Side-chain recognition between a nanobody and a chitin-binding protein

The target is a chitin-binding protein from Amycolatopsis arida.

Target sequence: MKTRMAGLWQAAQRDNRFTMNVYDQALHGADYYLVYITRQGFDPTRQSLRWSDFELVEEVGRTAPANNTRIDVDAGTRTGRHIVYTIWQASHMDQSYYLCSDVTFSGRR

Starting nanobody, numbered sequentially along the chain: DVQLQASGGGSVQAGGSLRLSCVASQNISSFHVVGWYRQVPGSQRERVALIYKGKPDYAGSVEGRFTISRDNAKNSIYLQMNNLKPEDSAVYYCRATRVLDYWGQGTQVTVSS

Structure prediction before any mutation:
Amino acid sequence: MKTRMAGLWQAAQRDNRFTMNVYDQALHGADYYLVYITRQGFDPTRQSLRWSDFELVEEVGRTAPANNTRIDVDAGTRTGRHIVYTIWQASHMDQSYYLCSDVTFSGRR
Amino acid sequence: DVQLQASGGGSVQAGGSLRLSCVASQNISSFHVVGWYRQVPGSQRERVALIYKGKPDYAGSVEGRFTISRDNAKNSIYLQMNNLKPEDSAVYYCRATRVLDYWGQGTQVTVSS
């Protein structure tokens, strides 16, 4: 994967259980969401991201169109800087959205 | 990297059946979503069927006629297509997702009335 979304380097400090909001202005809906977080020990300053750096932490199935969809995420025992990477498969065909956030986890669940 | 090889397309008369196969170069049990999409010239690809968390999900236009399945031992994804209609004519692509998306090369299905 070579593409990164601009502006996703907003490092937010979060508790390890958090709610992510997906804003869907065009009311696409979703066939599924897959939420990945980097493994503990990943260093974002060293190397380009690889699929092996990510672990699946949350899955949400088909979702009706709504402007806001809340996804509860549990980062487990992770601490420090991580990337949260979400695949949103719109209900329209061949239209996938890749959402990246730079997050610092406190370790508090 | 992962390669997907689609096969099983062909020409049939309306009411007929075909079974599409998609063989992966790596163990498909590690993919979080697998599925089939189809495309007619001039249109975007559309979802036909997918398996998510072991549960199939079908487009309304094919529900009851098509069955998606996977065989992890053979690294294969299948689409059984029954009671085919001329509007099912398209190139069918398999897809598998694990952080990255992987697509097959397509197999043509042509249904004549």
């Amino acid at each position: 994967m070579k593409t990164r979304m601009a502006g996703l380097w907003q490092a937010a400090q979060r508790d390890n259980r958090f709610t992510m909001n997906v804003y869907d202005q065009a009311l696409h809906g979703a066939d599924y969401y897959l939420v990945y977080i980097t493994r503990q020990g990943f260093d974002p300053t060293r190397q380009s991201l690889r699929w092996s750096d990510f672990e699946l932490v949350e899955e949400v199935g088909r979702t009706a169109p709504a402007n806001n969809t809340r996804i509860d995420v549990d980062a487990g025992t992770r601490t420090g800087r991580h990337i949260v990477y979400t695949i949103w498969q719109a209900s329209h065909m061949d239209q996938s959205y890749y959402l990246c956030s730079d997050v610092t986890f406190s370790g508090r669940r | 990297d992962v390669q997907l090889q689609a096969s099983g397309g062909g020409s049939v008369q309306a009411g007929g059946s075909l079974r599409l196969s998609c063989v992966a170069s790596q163990n498909i049990s590690s993919f979080h979503v697998v599925g089939w999409y189809r495309q007619v010239p001039g249109s975007q690809r559309e979802r036909v069927a997918l398996i998510y968390k072991g549960k199939p999900d079908y487009a309304g236009s094919v529900e009851g006629r098509f069955t998606i399945s996977r065989d992890n031992a053979k690294n294969s994804i299948y689409l059984q297509m029954n009671n085919l209609k001329p509007e099912d004519s398209a190139v069918y692509y398999c897809r598998a997702t694990r952080v990255l998306d992987y697509w097959g090369q397509g197999t043509q299905v042509t249904v004549s009335s």

All structures and outcomes here are computed predictions, and none has been measured.

The first step makes L50V + D101S in the starting binder, which serves as the template until a variant outranks it. Predicted affinity falls below the template's. Binder L50, in CDR2, packs against target D31 and Y32, while D101, in CDR3, hydrogen-bonds to target Y98. Neither shorter replacement keeps a steady contact, so either loss could be responsible. Both substitutions are dropped.

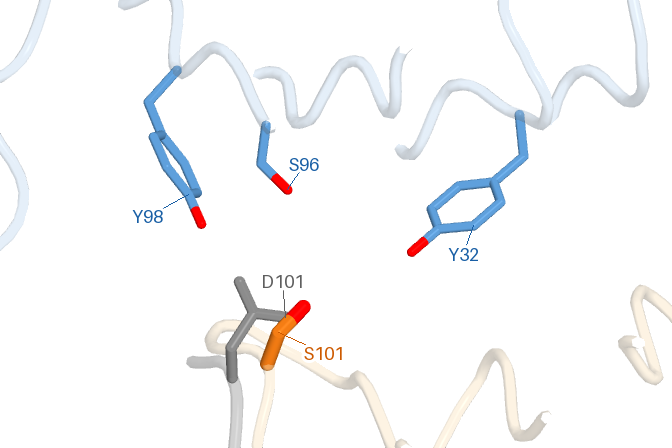
D101S near target Y32, S96 and Y98, with the old side chain in gray, the new one in orange and target residues in blue. Each close-up shows one of several predicted models, with close polar atoms joined by dashes; a bond that most other predictions lack is treated as absent in the text.

In the modelled complex, T97V + V99Y in CDR3 enhances affinity. Position 97 only grazes target Y32, L34 and I87, before and after. At 99, tyrosine preserves valine's backbone hydrogen bonds to target Y36 and Y85 and its packing on Y36, W51 and F54. It gives up packing on Y85 but adds a hydrogen bond to the F54 backbone. A hydroxyl-bearing ring plausibly suits this aromatic patch, although the two substitutions share the credit. The variant becomes the template.

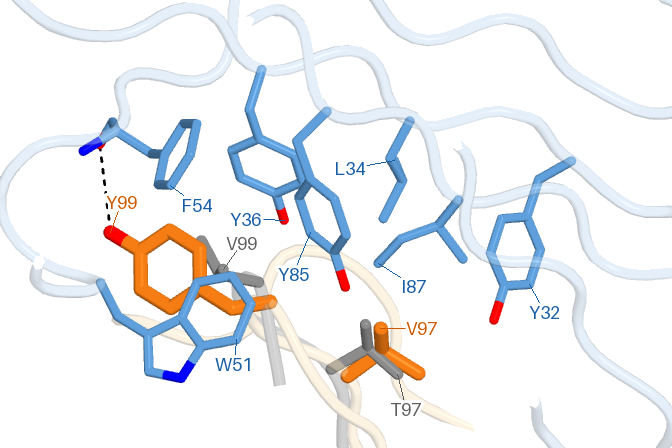
V99Y and T97V with target Y32, L34, Y36, W51, F54, Y85 and I87.

With R98Y, also in CDR3, the binder likely ranks below the template. Arginine brushes target Y36, whereas the tyrosine's backbone hydrogen-bonds to it. Binder V97 also settles against target Y32, and binder Y99 bonds to the target W51 backbone. These gains do not explain the decline, and R98 stays.

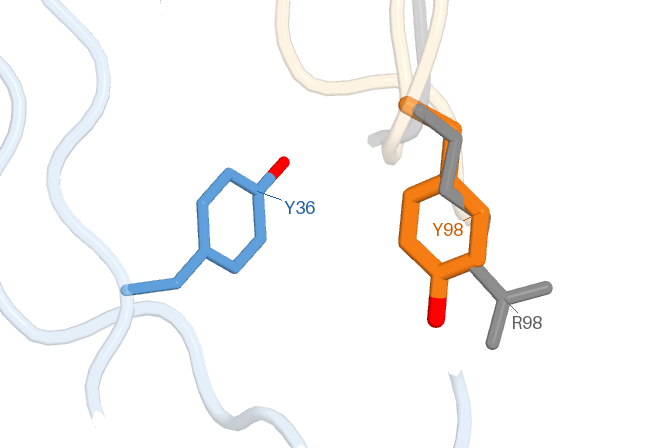
R98Y beside target Y36.

Next comes Y99D, which is predicted to hurt binding severely. No reliable bound arrangement emerges. Aspartate has no ring to lay against target Y36, W51 and F54, and burying its charge among them is probably costly. Y99 is retained.

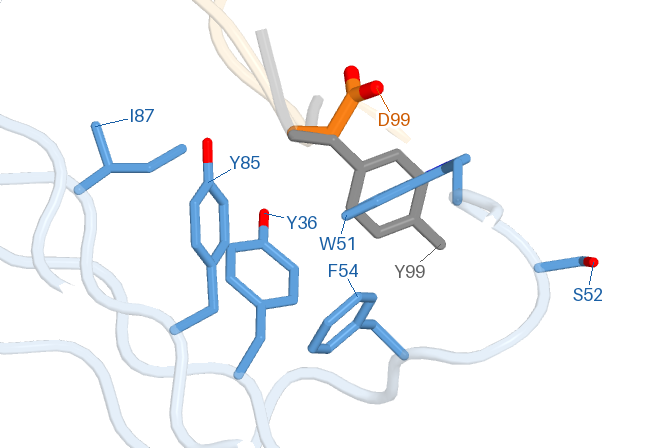
Y99D among target Y36, W51, F54 and Y85.

As long as it carries H32D in CDR1, the binder is expected to outbind the template. Like histidine, aspartate packs against target L34, Y36 and L56 and hydrogen-bonds to Y36. Elsewhere, binder Y99 gains a bond to the target W51 backbone. A compact carboxylate may be a better partner for the Y36 hydroxyl, but the unchanged local contacts leave the cause uncertain. This variant is the new template.

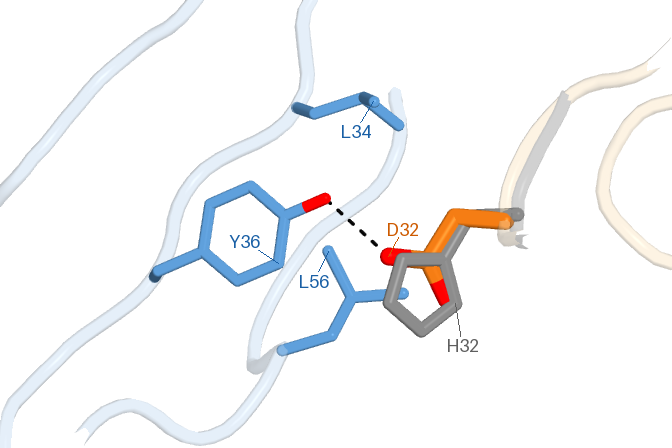
H32D with target L34, Y36 and L56.

Following L50K + R95P, the binder is predicted to hold the target far less tightly. The model cannot place it with confidence. Lysine puts a charge where leucine packs on target D31 and Y32, and proline removes the CDR3 arginine's hydrogen bonds to target Q89 and S96. This step cannot separate the two effects, and neither substitution is kept.

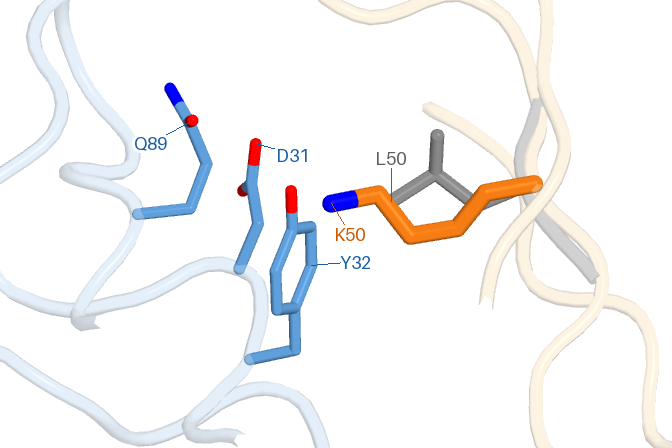
L50K near target D31, Y32 and Q89, with the variant superimposed on the template's pose.

Predicted affinity after R95P alone stands far below the template's. Again there is no dependable pose, so proline is damaging even without L50K. It cannot donate hydrogen bonds to target Q89 and S96, and it may also distort the base of CDR3. R95 stays.

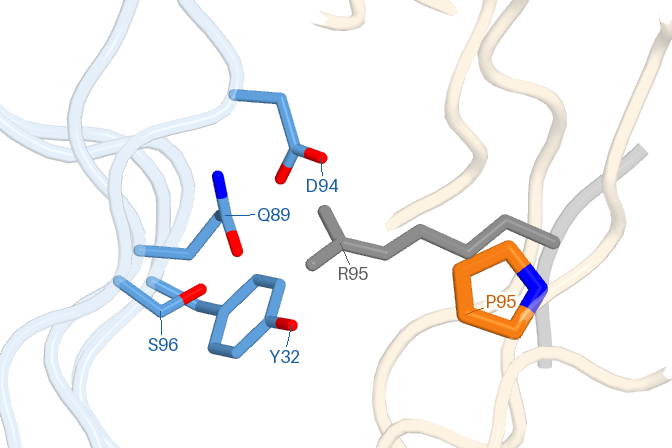
R95P with target Y32, Q89, D94 and S96.

K53R, in CDR2, is affinity-neutral in the modelled complex. Both side chains pack on target E59 and hydrogen-bond to its backbone. Arginine adds a salt bridge to target E58, while the bond from the binder's own backbone to E59 disappears. Either positive residue seems to suit this acidic edge, and the template keeps lysine.

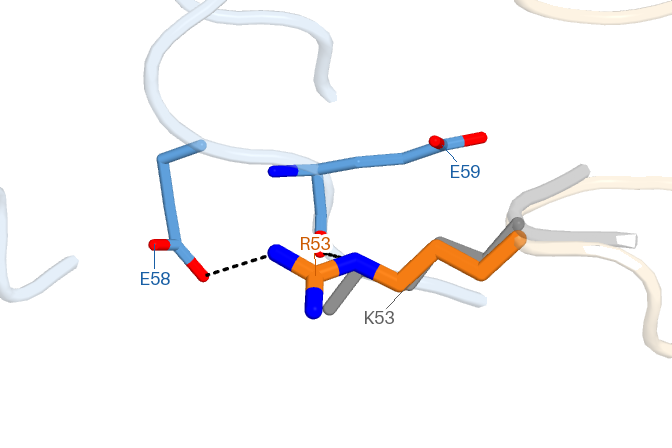
K53R beside target E58 and E59.

With D32G, the binder likely ranks far below the template. Glycine loses the hydrogen bond to target Y36 and only skims L34, L56 and E59. Binder Y99 also loses its backbone bond to Y36. New contacts from binder V97 to target L34 and binder R98 to Y36 evidently fail to compensate, suggesting that position 32 needs a side chain to fill its site. D32 remains.

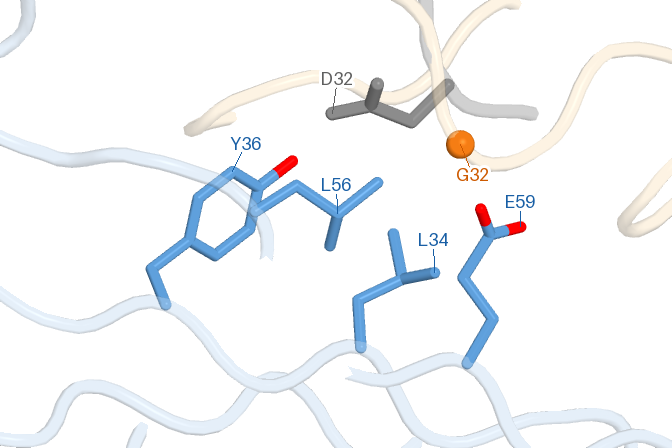
D32G with target L34, Y36, L56 and E59.

Consider V33P, at the neighboring CDR1 position. It is predicted to impair binding greatly. Valine rests on target Y32 and L34, but the proline variant finds no convincing placement. Since both residues are small and nonpolar, the likelier problem is proline's constrained backbone and missing amide hydrogen. The substitution is discarded.

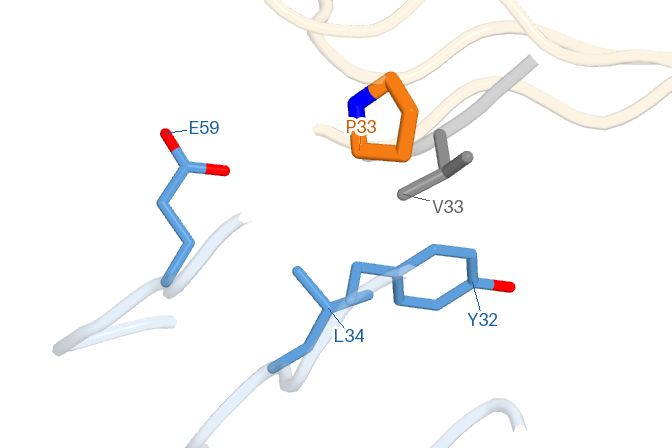
V33P near target Y32, L34 and E59.

Carrying V97Y + Y99W, the binder is expected to underperform the template by a wide margin. Its position on the target becomes uncertain. Tyrosine may crowd the space beside target Y32, L34 and I87 that valine only grazes, while tryptophan may fit poorly against target Y36, W51 and F54. Either enlargement could be responsible, and both are dropped.

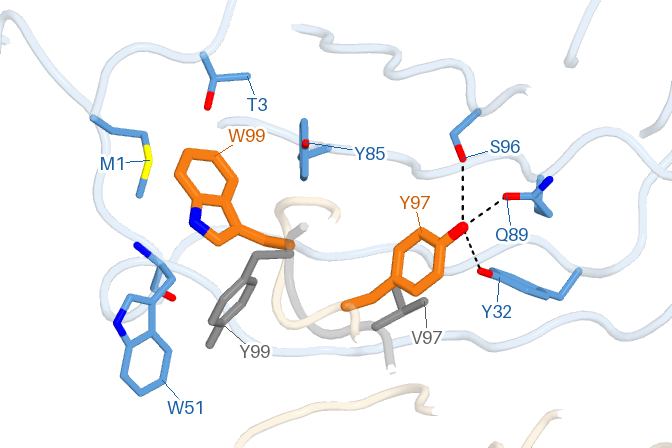
Y99W and V97Y near target Y32, W51, Y85 and Q89.

Following D32W + L100V, predicted binding is much weaker. Tryptophan still hydrogen-bonds to target Y36 and packs on L34 and L56, but no longer packs on Y36. Valine at 100, in CDR3, keeps leucine's contact with target W51 and adds M1. Binder V33 loses target L34, and binder Y99 loses bonds to target Y36 and W51, while framework R45 and R47 gain backbone bonds to target D94 and H92. The spread of changes suggests a shifted binder, perhaps displaced by the bulky ring. The template stands.

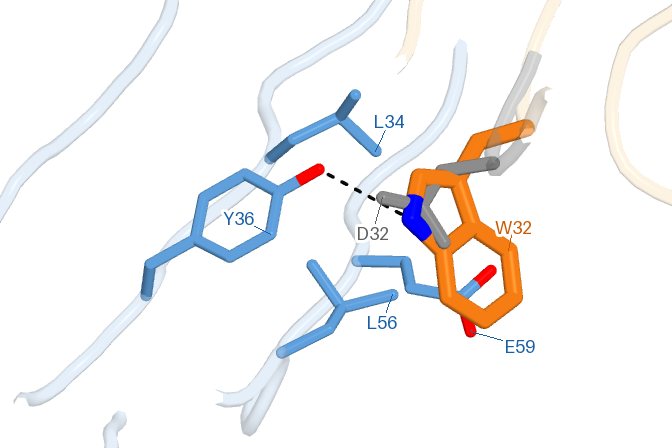
D32W with target L34, Y36, L56 and E59.

Computed affinity after Y99S lies far below the template's. Serine keeps the backbone bonds to target Y36 and Y85 and some packing on Y36 and W51, but loses F54 entirely, along with the bond to the W51 backbone. Binder L100 moves from target W51 to M1, and binder D32 loses target L34. Backbone bonding apparently needs the support of a larger side chain here, so Y99 stays.

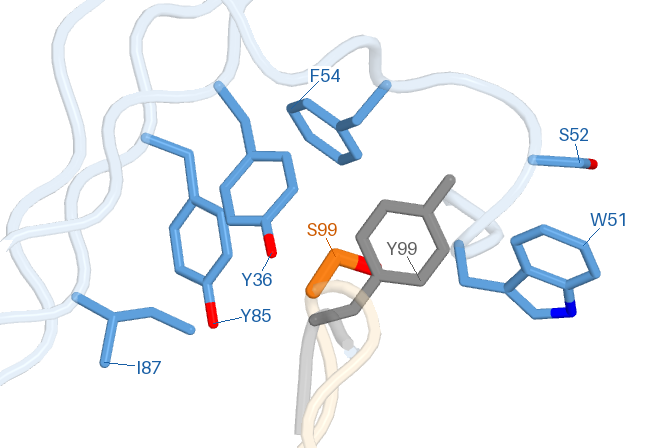
Y99S among target Y36, W51, F54 and Y85.

For the modelled complex, Y52H + Y99S is strongly affinity-reducing. No trustworthy pose is found. In the template, CDR2 residue Y52 packs on target G61 and hydrogen-bonds to the R62 backbone. Because Y99S is already very harmful alone, little can be inferred about histidine at 52. Neither is carried forward.

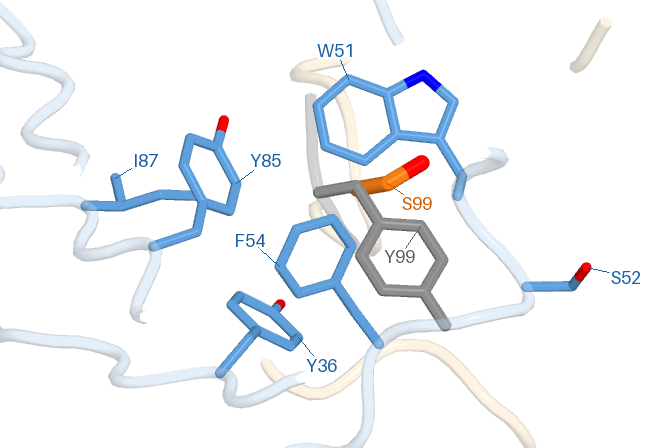
Y99S near target Y36, W51, F54 and Y85, with the variant overlaid on the template's pose.

With D32S + Y99F, the binder likely ranks far beneath the template. Serine retains only the packing on target L34. Phenylalanine packs on target W51, F54 and Y85 and keeps the backbone bond to Y85, but lacks the hydroxyl that bonds to the W51 and F54 backbones. Both positions lose target Y36, a plausible cause that cannot be assigned to one substitution. Binder Y52 gains contacts with target E59 and V60, yet the pair is set aside.

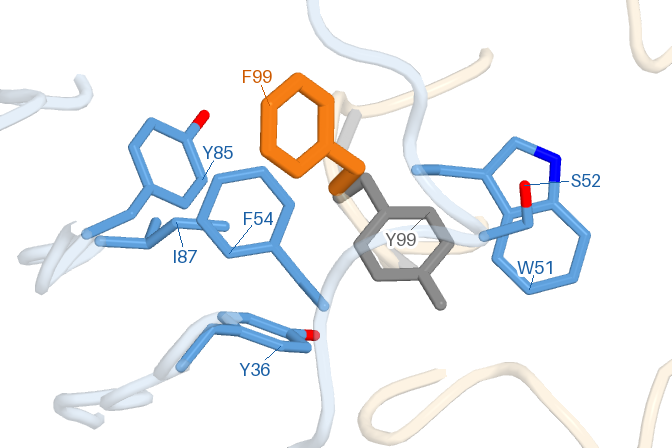
Y99F among target Y36, W51, F54 and Y85.

Turning to Y52F, predicted binding is essentially unchanged. Phenylalanine gives up the hydrogen bond to the target R62 backbone and extends its packing from G61 to Y32, E59 and V60. The hydroxyl appears dispensable, perhaps offset by the wider contact. The template keeps tyrosine.

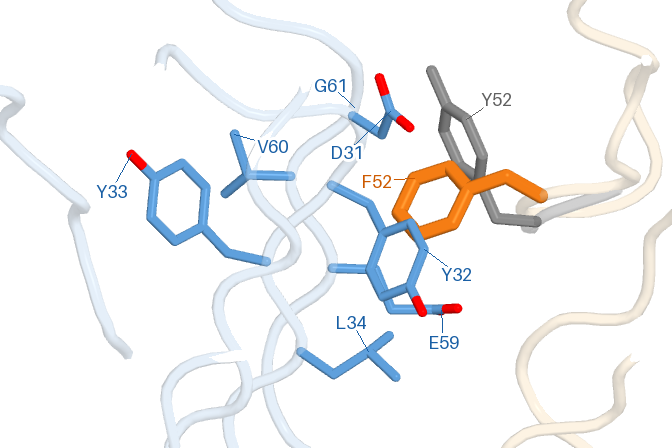
Y52F with target Y32, E59, V60 and G61.

Provided it includes Y52V, the binder is expected to outbind the template. Valine also forgoes the bond to target R62 and packs on Y32, E59 and G61, while binder K53 gains a salt bridge to target E58. Similar packing with Y52F and a similar bridge with K53R bring no gain, so neither alone explains the result. The smaller side chain may let CDR2 settle more comfortably. Y52V is kept.

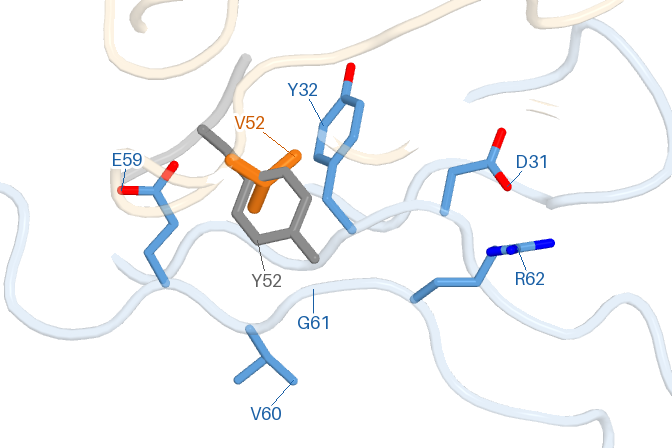
Y52V with target Y32, E59, G61 and R62.

The best design overall carries H32D + Y52V + T97V + V99Y. It is predicted to bind far better than the starting nanobody, with a confidently modelled interface.

Final sequence: DVQLQASGGGSVQAGGSLRLSCVASQNISSFDVVGWYRQVPGSQRERVALIVKGKPDYAGSVEGRFTISRDNAKNSIYLQMNNLKPEDSAVYYCRAVRYLDYWGQGTQVTVSS

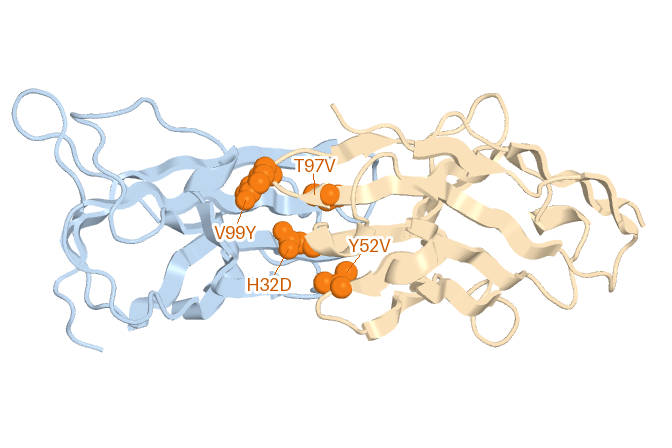
The whole final complex, with the target in pale blue, the binder in pale orange and side chains that differ from the start as orange spheres.

The predictions favor a binder that engages target Y36 from two positions. At binder 99, tyrosine packs on target Y36, W51 and F54 while making both backbone and hydroxyl hydrogen bonds. At binder 32, aspartate bonds to Y36 and fits against target L34 and L56. Nonpolar V33, L50, V52 and V97 cover the target surface around Y32 and L34, and L100 rests on target W51. Binder R95 supplies hydrogen bonds to target Q89 and S96, and lysine or arginine serves at 53 beside target E58 and E59. Salt bridges from binder R45, R47 and D57 to target D94, D31 and R62, respectively, complete the interface, though their importance is untested.

The predictions disfavor proline at binder 33 or 95, glycine at 32, serine or aspartate at 99, and tyrosine at 98. Bulky rings at 32 and 97, tryptophan or phenylalanine at 99, and shorter side chains at 50 and 101 are suspect, but appear only in paired substitutions.